Q: The target is dephospho-CoA kinase from Actinomycetaceae.

Target sequence: MNTLIRSGSSSATLLRAIPAAHPLGPSHVLALSGGIGAGKSTLAHALRGLGAHIVDADVLAREVLSPEHPVYEAVLASFGRDLAGADGVLDRQLLAQRAFSSPEGTALLNSLTHPAIAALAHERLAQAGDGKLAVYDVPLLTKREDAAAFDGVIMVRAPMDVRLERLEKRGVSREEAAVRISRQISDEQRRELASIWVDNSGSEEDLTDLTRSFVARWLSRSGI

Starting binder: MDDILILLLLLFDLLFNGNSKKDEVIITYKHGGKTYIFEFKKTKDEDEAYEQVEEAYNFLEKLQ

Predicted complex (target, then binder):
């Protein structure tokens, strides 16, 4: 099996076998993650263009904090009922400030919301059309047990110099960018979780073409 | 780091989808008797929002 695909300066490596497509429901249920400046949003857009069903973790977090969700009342009880505006819409900036104020507040908010987010993610991923990819788009995936819930993990990375250039173009000094990057989880740690390791050193077009190729080769319902 | 996952998602939502009148989000964080101030800028660029969120994550990781 060819485990390496190239498109321009970008590449995808199959580090771990992907199971055969499920015969019913989504063909695969995958996680998508990556570091800052890696281009995860471009890859997600390419997957959507191929018909993938993408579930954004941040969207789910917003939904469980809506007035219709049971977590809403627990949050008000724990962090203050003045978080609810006149229309019942939760003041998320004030919530962040109160929960972020200490490690204890942060842990409490997480404990109130995490089970609900996980349940909603499971439901939404199952809603992918028959034979379609279901992809959970999560900003940080660092634990093996979380990765094990998926058929595979697509991990997007970019070389240090590419990430520095992207940050510099956005107004972050090169010195500050280097400090930020030096303190991140290493590529070695990310590779331990990855099934498909995507090196985004090229253009957006390169990444889009690369995504089409690795989906066709590694994630299709092939008669191989 | 499970304890900060929701914080990262909430910050991303504020920066990418926030409707407040101000272009900035200022968050204070207390740990070990010290107070830290984070200043974020709202953006319509998803990668820029994630970049700011990961910066906060990396800083909090060092404090643990």
């Amino acid at each position: 099996m060819n485990t390496l695909i190239r498109s321009g300066s970008s590449s995808a490596t199959l580090l771990r076998a992907i199971p055969a497509a499920h015969p019913l429901g989504p063909s695969h249920v995958l996680a998508l993650s990556g570091g800052i400046g890696a281009g995860k949003s471009t890859l997600a857009h390419a997957l959507r263009g191929l018909g993938a069903h993408i579930v954004d973790a941040d969207v789910l977090a917003r939904e469980v904090l809506s007035p219709e969700h049971p977590v809403y009342e627990a949050v008000l009880a724990s962090f203050g009922r003045d978080l609810a505006g006149a229309d019942g819409v939760l003041d998320r900036q004030l919530l962040a400030q109160r929960a972020f104020s200490s490690p204890e507040g942060t842990a409490l908010l997480n404990s109130l919301t995490h089970p609900a987010i996980a349940a909603l993610a499971h439901e939404r991923l199952a809603q992918a059309g028959d034979g379609k990819l279901a992809v959970y788009d999560v900003p940080l995936l660092t634990k093996r047990e979380d990765a094990a819930a998926f058929d595979g993990v697509i991990m997007v990375r970019a070389p240090m110099d590419v990430r520095l250039e992207r940050l510099e173009k956005r107004g972050v000094s090169r010195e500050e960018a280097a400090v930020r990057i030096s303190r991140q989880i290493s590529d070695e740690q990310r590779r331990e979780l990855a099934s498909i390791w995507v090196d985004n050193s090229g253009s957006e077009e390169d990444l889009t073409d690369l995504t089409r190729s690795f989906v066709a080769r590694w994630l299709s319902r092939s008669g191989i | 780091m499970d304890d900060i996952l929701i914080l990262l998602l909430l910050l991303f939502d504020l920066l990418f989808n926030g409707n407040s009148k101000k272009d900035e989000v200022i968050i204070t964080y207390k740990h070990g008797g010290k107070t830290y101030i984070f200043e974020f800028k709202k953006t319509k660029d998803e990668d820029e929002a994630y970049e700011q969120v990961e910066e906060a994550y990396n800083f909090l990781e060092k404090l643990q």

A: All structures and binding effects here are predicted, not measured, and may be mistaken.

Q: What's the verdict on D2W+D47T?

A: Neutral: predicted binding is about unchanged. In the binder's opening loop, D2 forms a salt bridge with target K143, whereas W2 lies against target H114, Y136 and F150. T47, in helix 2, reaches target I36. The pose shifts and other contacts go, perhaps cancelling the gains. The start remains the working design.

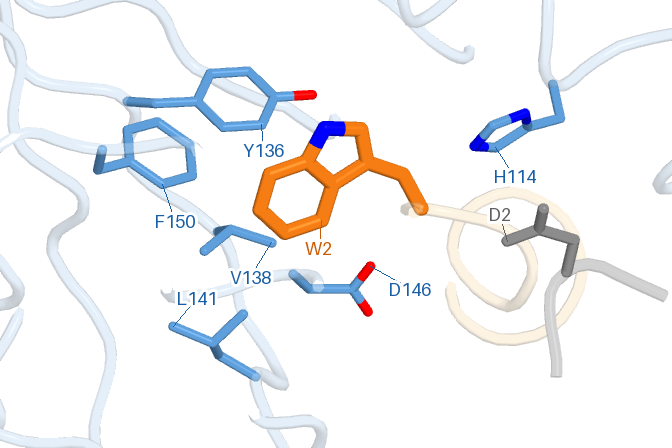
D2W near target H114, Y136 and F150, with the old binder overlaid on the new pose (old side chain gray, new orange, target blue). Each close-up shows one of several predicted models, with close polar atoms joined by dashes; the text goes by what most predictions agree on, which may be fewer bonds.

Q: Does D3Q+L7I weaken or strengthen the binder's association with the target?

A: Neither, as modelled, so it isn't kept. Loop residue 3 trades target A107 for a backbone hydrogen bond to N110. In helix 1, I7 retains leucine's contacts with target F100 and T106 and adds A96, but the binder's first strand loses contacts.

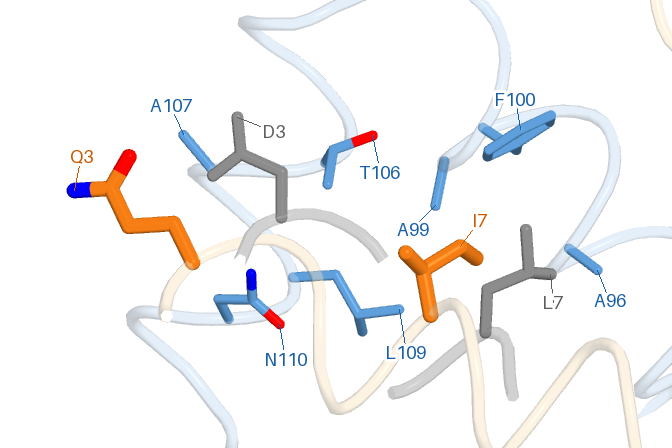
L7I and D3Q beside target A96, F100, T106 and N110.

Q: Pick the word for predicted binding with T28Y+Y57V: stronger or weaker?

A: Neither; about equal. Strand residue 28 loses its hydrogen bonding to target Q97, though binder I26 picks up a backbone bond there, possibly compensating. In helix 2, the smaller V57 still touches target L140. The working design stands.

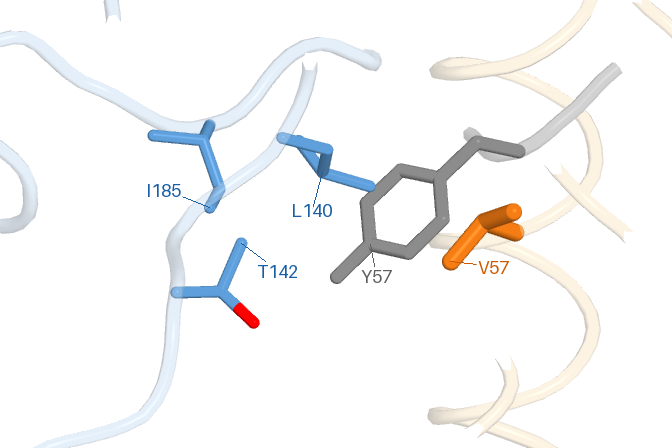
Y57V with target L140, T142 and I185.

Q: Rate F38Y+E51V as a change to binding.

A: Harmful, the prediction suggests, so it's dropped. Beforehand, F38 in strand 2 rests against target F100, while E51 in helix 2 touches target I36 and L167 and pairs with R170. The variant can't be placed reliably, leaving the cause unclear.

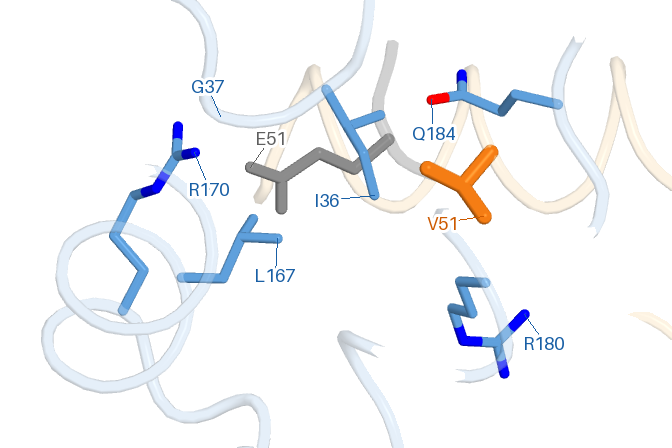
E51V near target I36, L167 and R170.

Q: What's the verdict on D2Y+E55A?

A: Neutral, with no predicted change worth keeping. Y2 leaves target K143 for A121, H122, L125 and F150, and the pose again shifts. Helix 2 loses E55's salt bridge to target R180, but binder E48 forms one instead, which may cushion the loss.

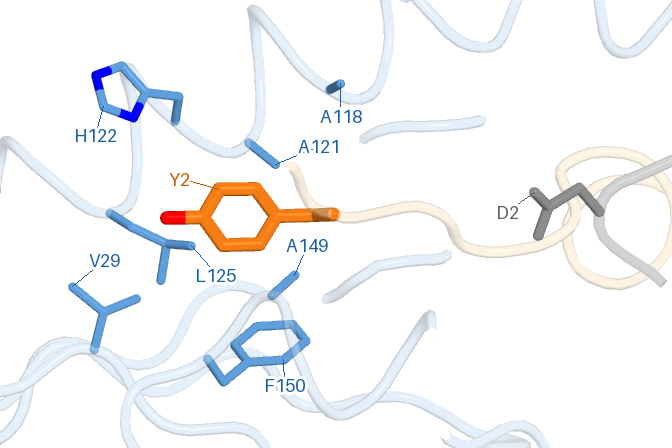
D2Y near target A121, H122, L125 and F150, with the old binder overlaid on the new pose.

Q: Does L7I+E51A weaken or strengthen the association?

A: Strengthens it, in the prediction, and this becomes the working design. I7 keeps target F100 and T106. A51 gives up the salt bridge to target R170, touching I36 and R180, while binder D47 now meets target I36, R170 and the G37 backbone. Alanine may let helix 2 settle against that loop, though neither edit appears alone.

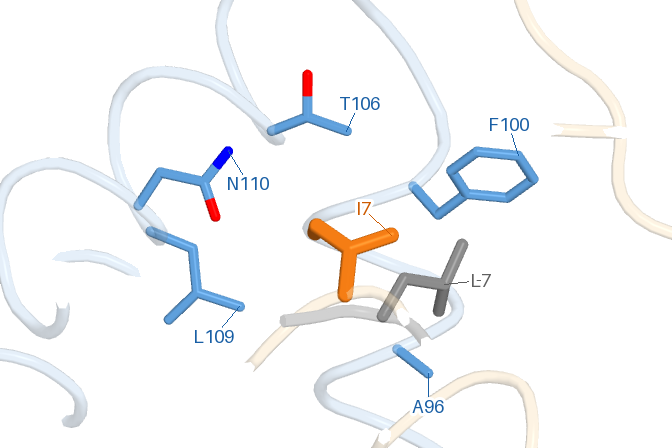
L7I among target A96, F100, T106 and L109.

Q: Is D13R+K30I predicted to bind more strongly or more weakly?

A: More weakly, so it's set aside. In helix 1, D13 pairs with target R62. R13 pairs with target D58 instead but puts positive charge beside R62, a plausible penalty. Strand residue 30 keeps its backbone bond to target S101, which needs no particular side chain.

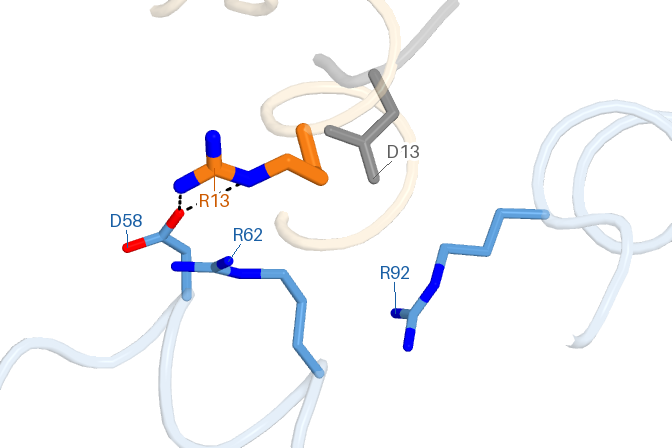
D13R with target D58, R62 and R92.

Q: How would you rate L10K+L11I?

A: Most likely harmful to modelled binding, and not retained. In helix 1, L10 nestles against target R92, L95 and A96, and L11 against F100. No dependable pose emerges for the variant. Lysine may suit that largely nonpolar, arginine-edged site poorly, but L11I could also contribute.

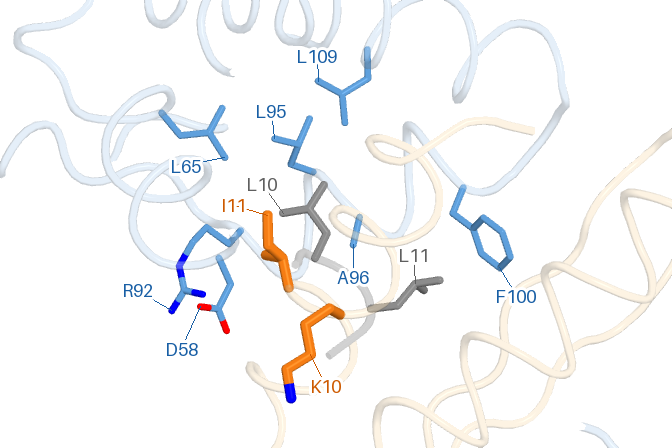
L10K and L11I near target R92, L95, A96 and F100, with the variant overlaid on the earlier pose.

Q: What's the verdict on I27N+E54N?

A: Unfavourable, with weaker predicted binding; the working design stays. Strand residue 27 keeps target F100 and gains a hydrogen bond to A96's backbone, but becomes polar beside an aromatic ring. In helix 2, the shorter N54 loses glutamate's contact with target L140 and its hydrogen bonds to Q184 and the I185 backbone. Either could hurt.

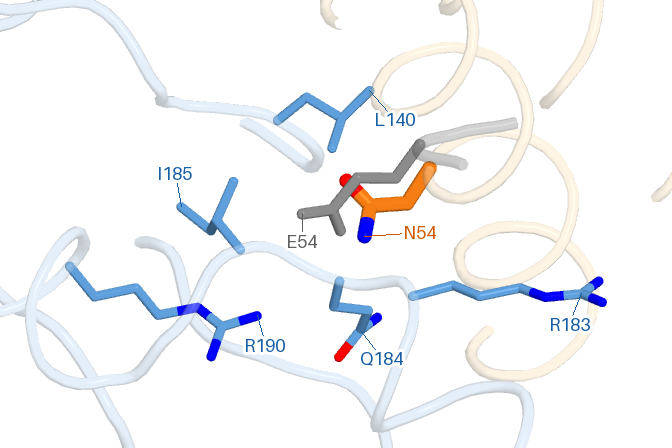
E54N beside target L140, Q184 and I185.

Q: Does L8M+Q52N weaken or strengthen the association?

A: Weakens it, by prediction, so it's discarded. L8 in helix 1 touches target L140, and Q52 in helix 2 touches target R180. Both edits are chemically mild, yet the variant's placement is uncertain, and the contacts don't explain why.

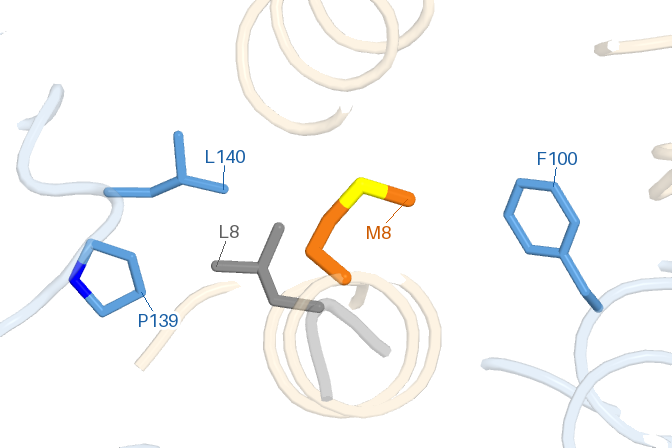
L8M near target F100, P139 and L140.

Q: Pick the word for N17R+I27L: stronger or weaker?

A: Much stronger, as computed, making it the new working design. At the end of helix 1, N17 only grazes the target, whereas the long, positive R17 forms salt bridges with target D56 and D58. L27 extends its strand's contact from target F100 to A96 and Q97. Charge pairing and a closer nonpolar fit may both help.

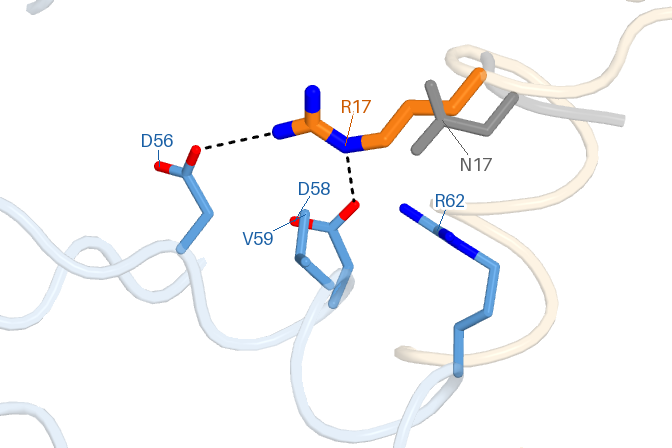
N17R with target D56, D58 and V59, with the old binder overlaid on the new pose.

Q: Rate D3S+E54L as a change to binding.

A: Probably harmful, according to the prediction, and left behind. S3 still touches target A107. L54 keeps target L140 and Q184 but cannot make glutamate's hydrogen bonds or its salt bridge to R190. Both replacements of E54 accompany setbacks, suggesting its carboxylate matters, though each has a companion edit.

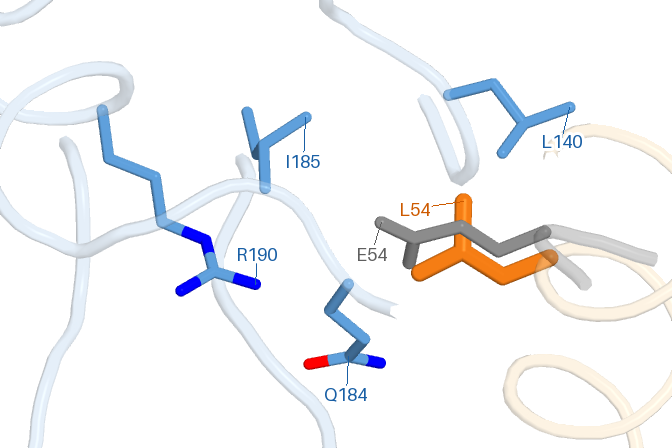
E54L with target L140, Q184, I185 and R190.

Q: What's the verdict on D45E+Q52A?

A: Neutral: computed binding hardly moves, and the working design stands. Either acid at loop position 45 pairs with target R170. Q52 by now only brushes target R180, so alanine presumably sacrifices little.

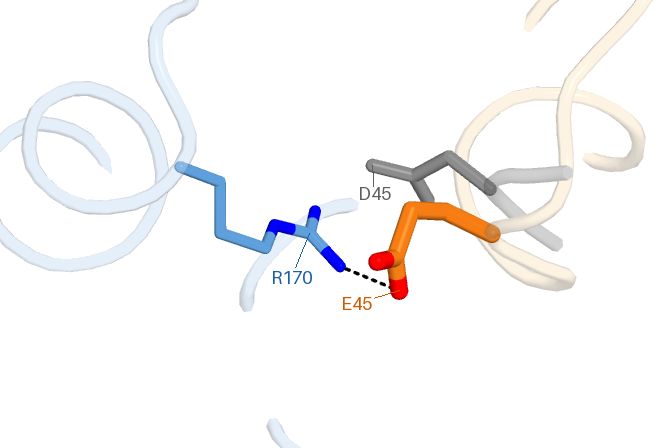
D45E beside target R170.

Q: Does D3F+Y29W weaken or strengthen the association?

A: It's expected to weaken it, and isn't adopted. F3 loses target A107 and finds no lasting partner. On strand 1, W29 keeps target F100, S102 and P103 and adds T106, but binder I4 loses T106, and binder E54 and Y57 lose polar bonds. The added bulk may unsettle the fit.

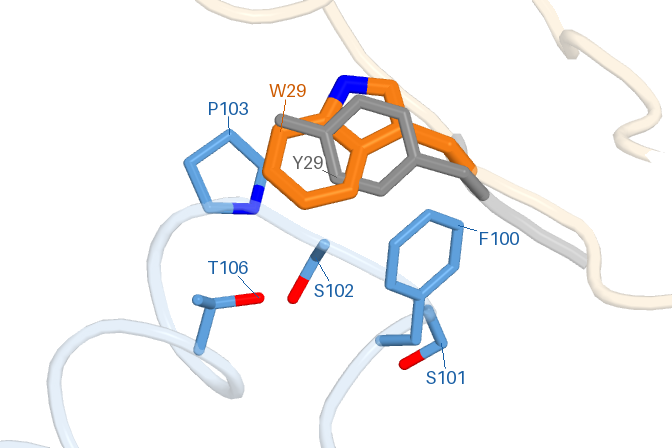
Y29W against target F100, S102, P103 and T106.

Q: Stronger or weaker with I6F+D47E?

A: Stronger, in the model, and it's carried forward. In helix 1, F6 keeps target L109, N110 and I117, loses H114, and adds A61, L65, T113 and a backbone bond to N110. The ring seems to fill this mostly nonpolar hollow better. The longer E47 retains target R170 and bonds to the G39 backbone as well as G37's. Either edit could be responsible.

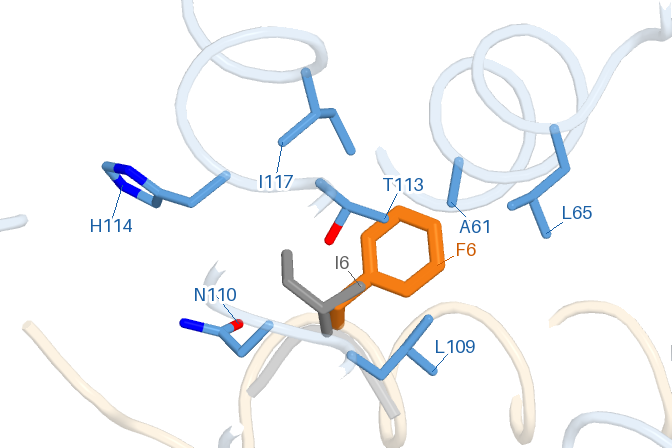
I6F among target A61, L65, L109, N110, T113 and I117.

Q: Which design is best overall?

A: This one, carrying I6F+L7I+N17R+I27L+D47E+E51A. Its modelled interface is confident, and its predicted binding far exceeds the start's.

Final binder: MDDILFILLLLFDLLFRGNSKKDEVILTYKHGGKTYIFEFKKTKDEEEAYAQVEEAYNFLEKLQ

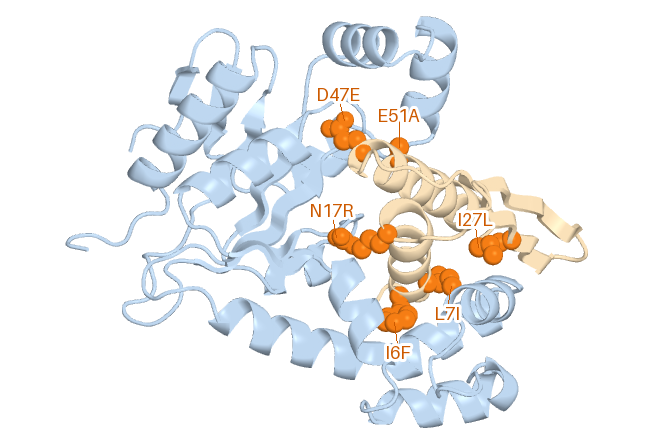
The final complex, target pale blue and binder pale orange, with changed side chains as orange spheres.

Q: What does this target want from a binder?

A: The predictions favor a nonpolar face with well-placed charges around it, though paired edits leave individual credit uncertain. Binder F6 occupies the hollow by target L65 and I117, L10 meets target L95 and A96, and binder I7, L27, Y29 and F38 surround target F100.

For charge, they favor arginine at binder position 17 facing target D58, and an acid at 13 facing target R62. Binder positions 45 and 47 suit acids near target R170, with small alanine at 51 beside target I36. Binder E54 suits the target's I185 backbone and R190.

They discourage positive charge at binder positions 10 and 13, removing the acid at 54, and adding bulk at 3 and 29 together. Aromatics at position 2 find new contacts but bring no predicted gain.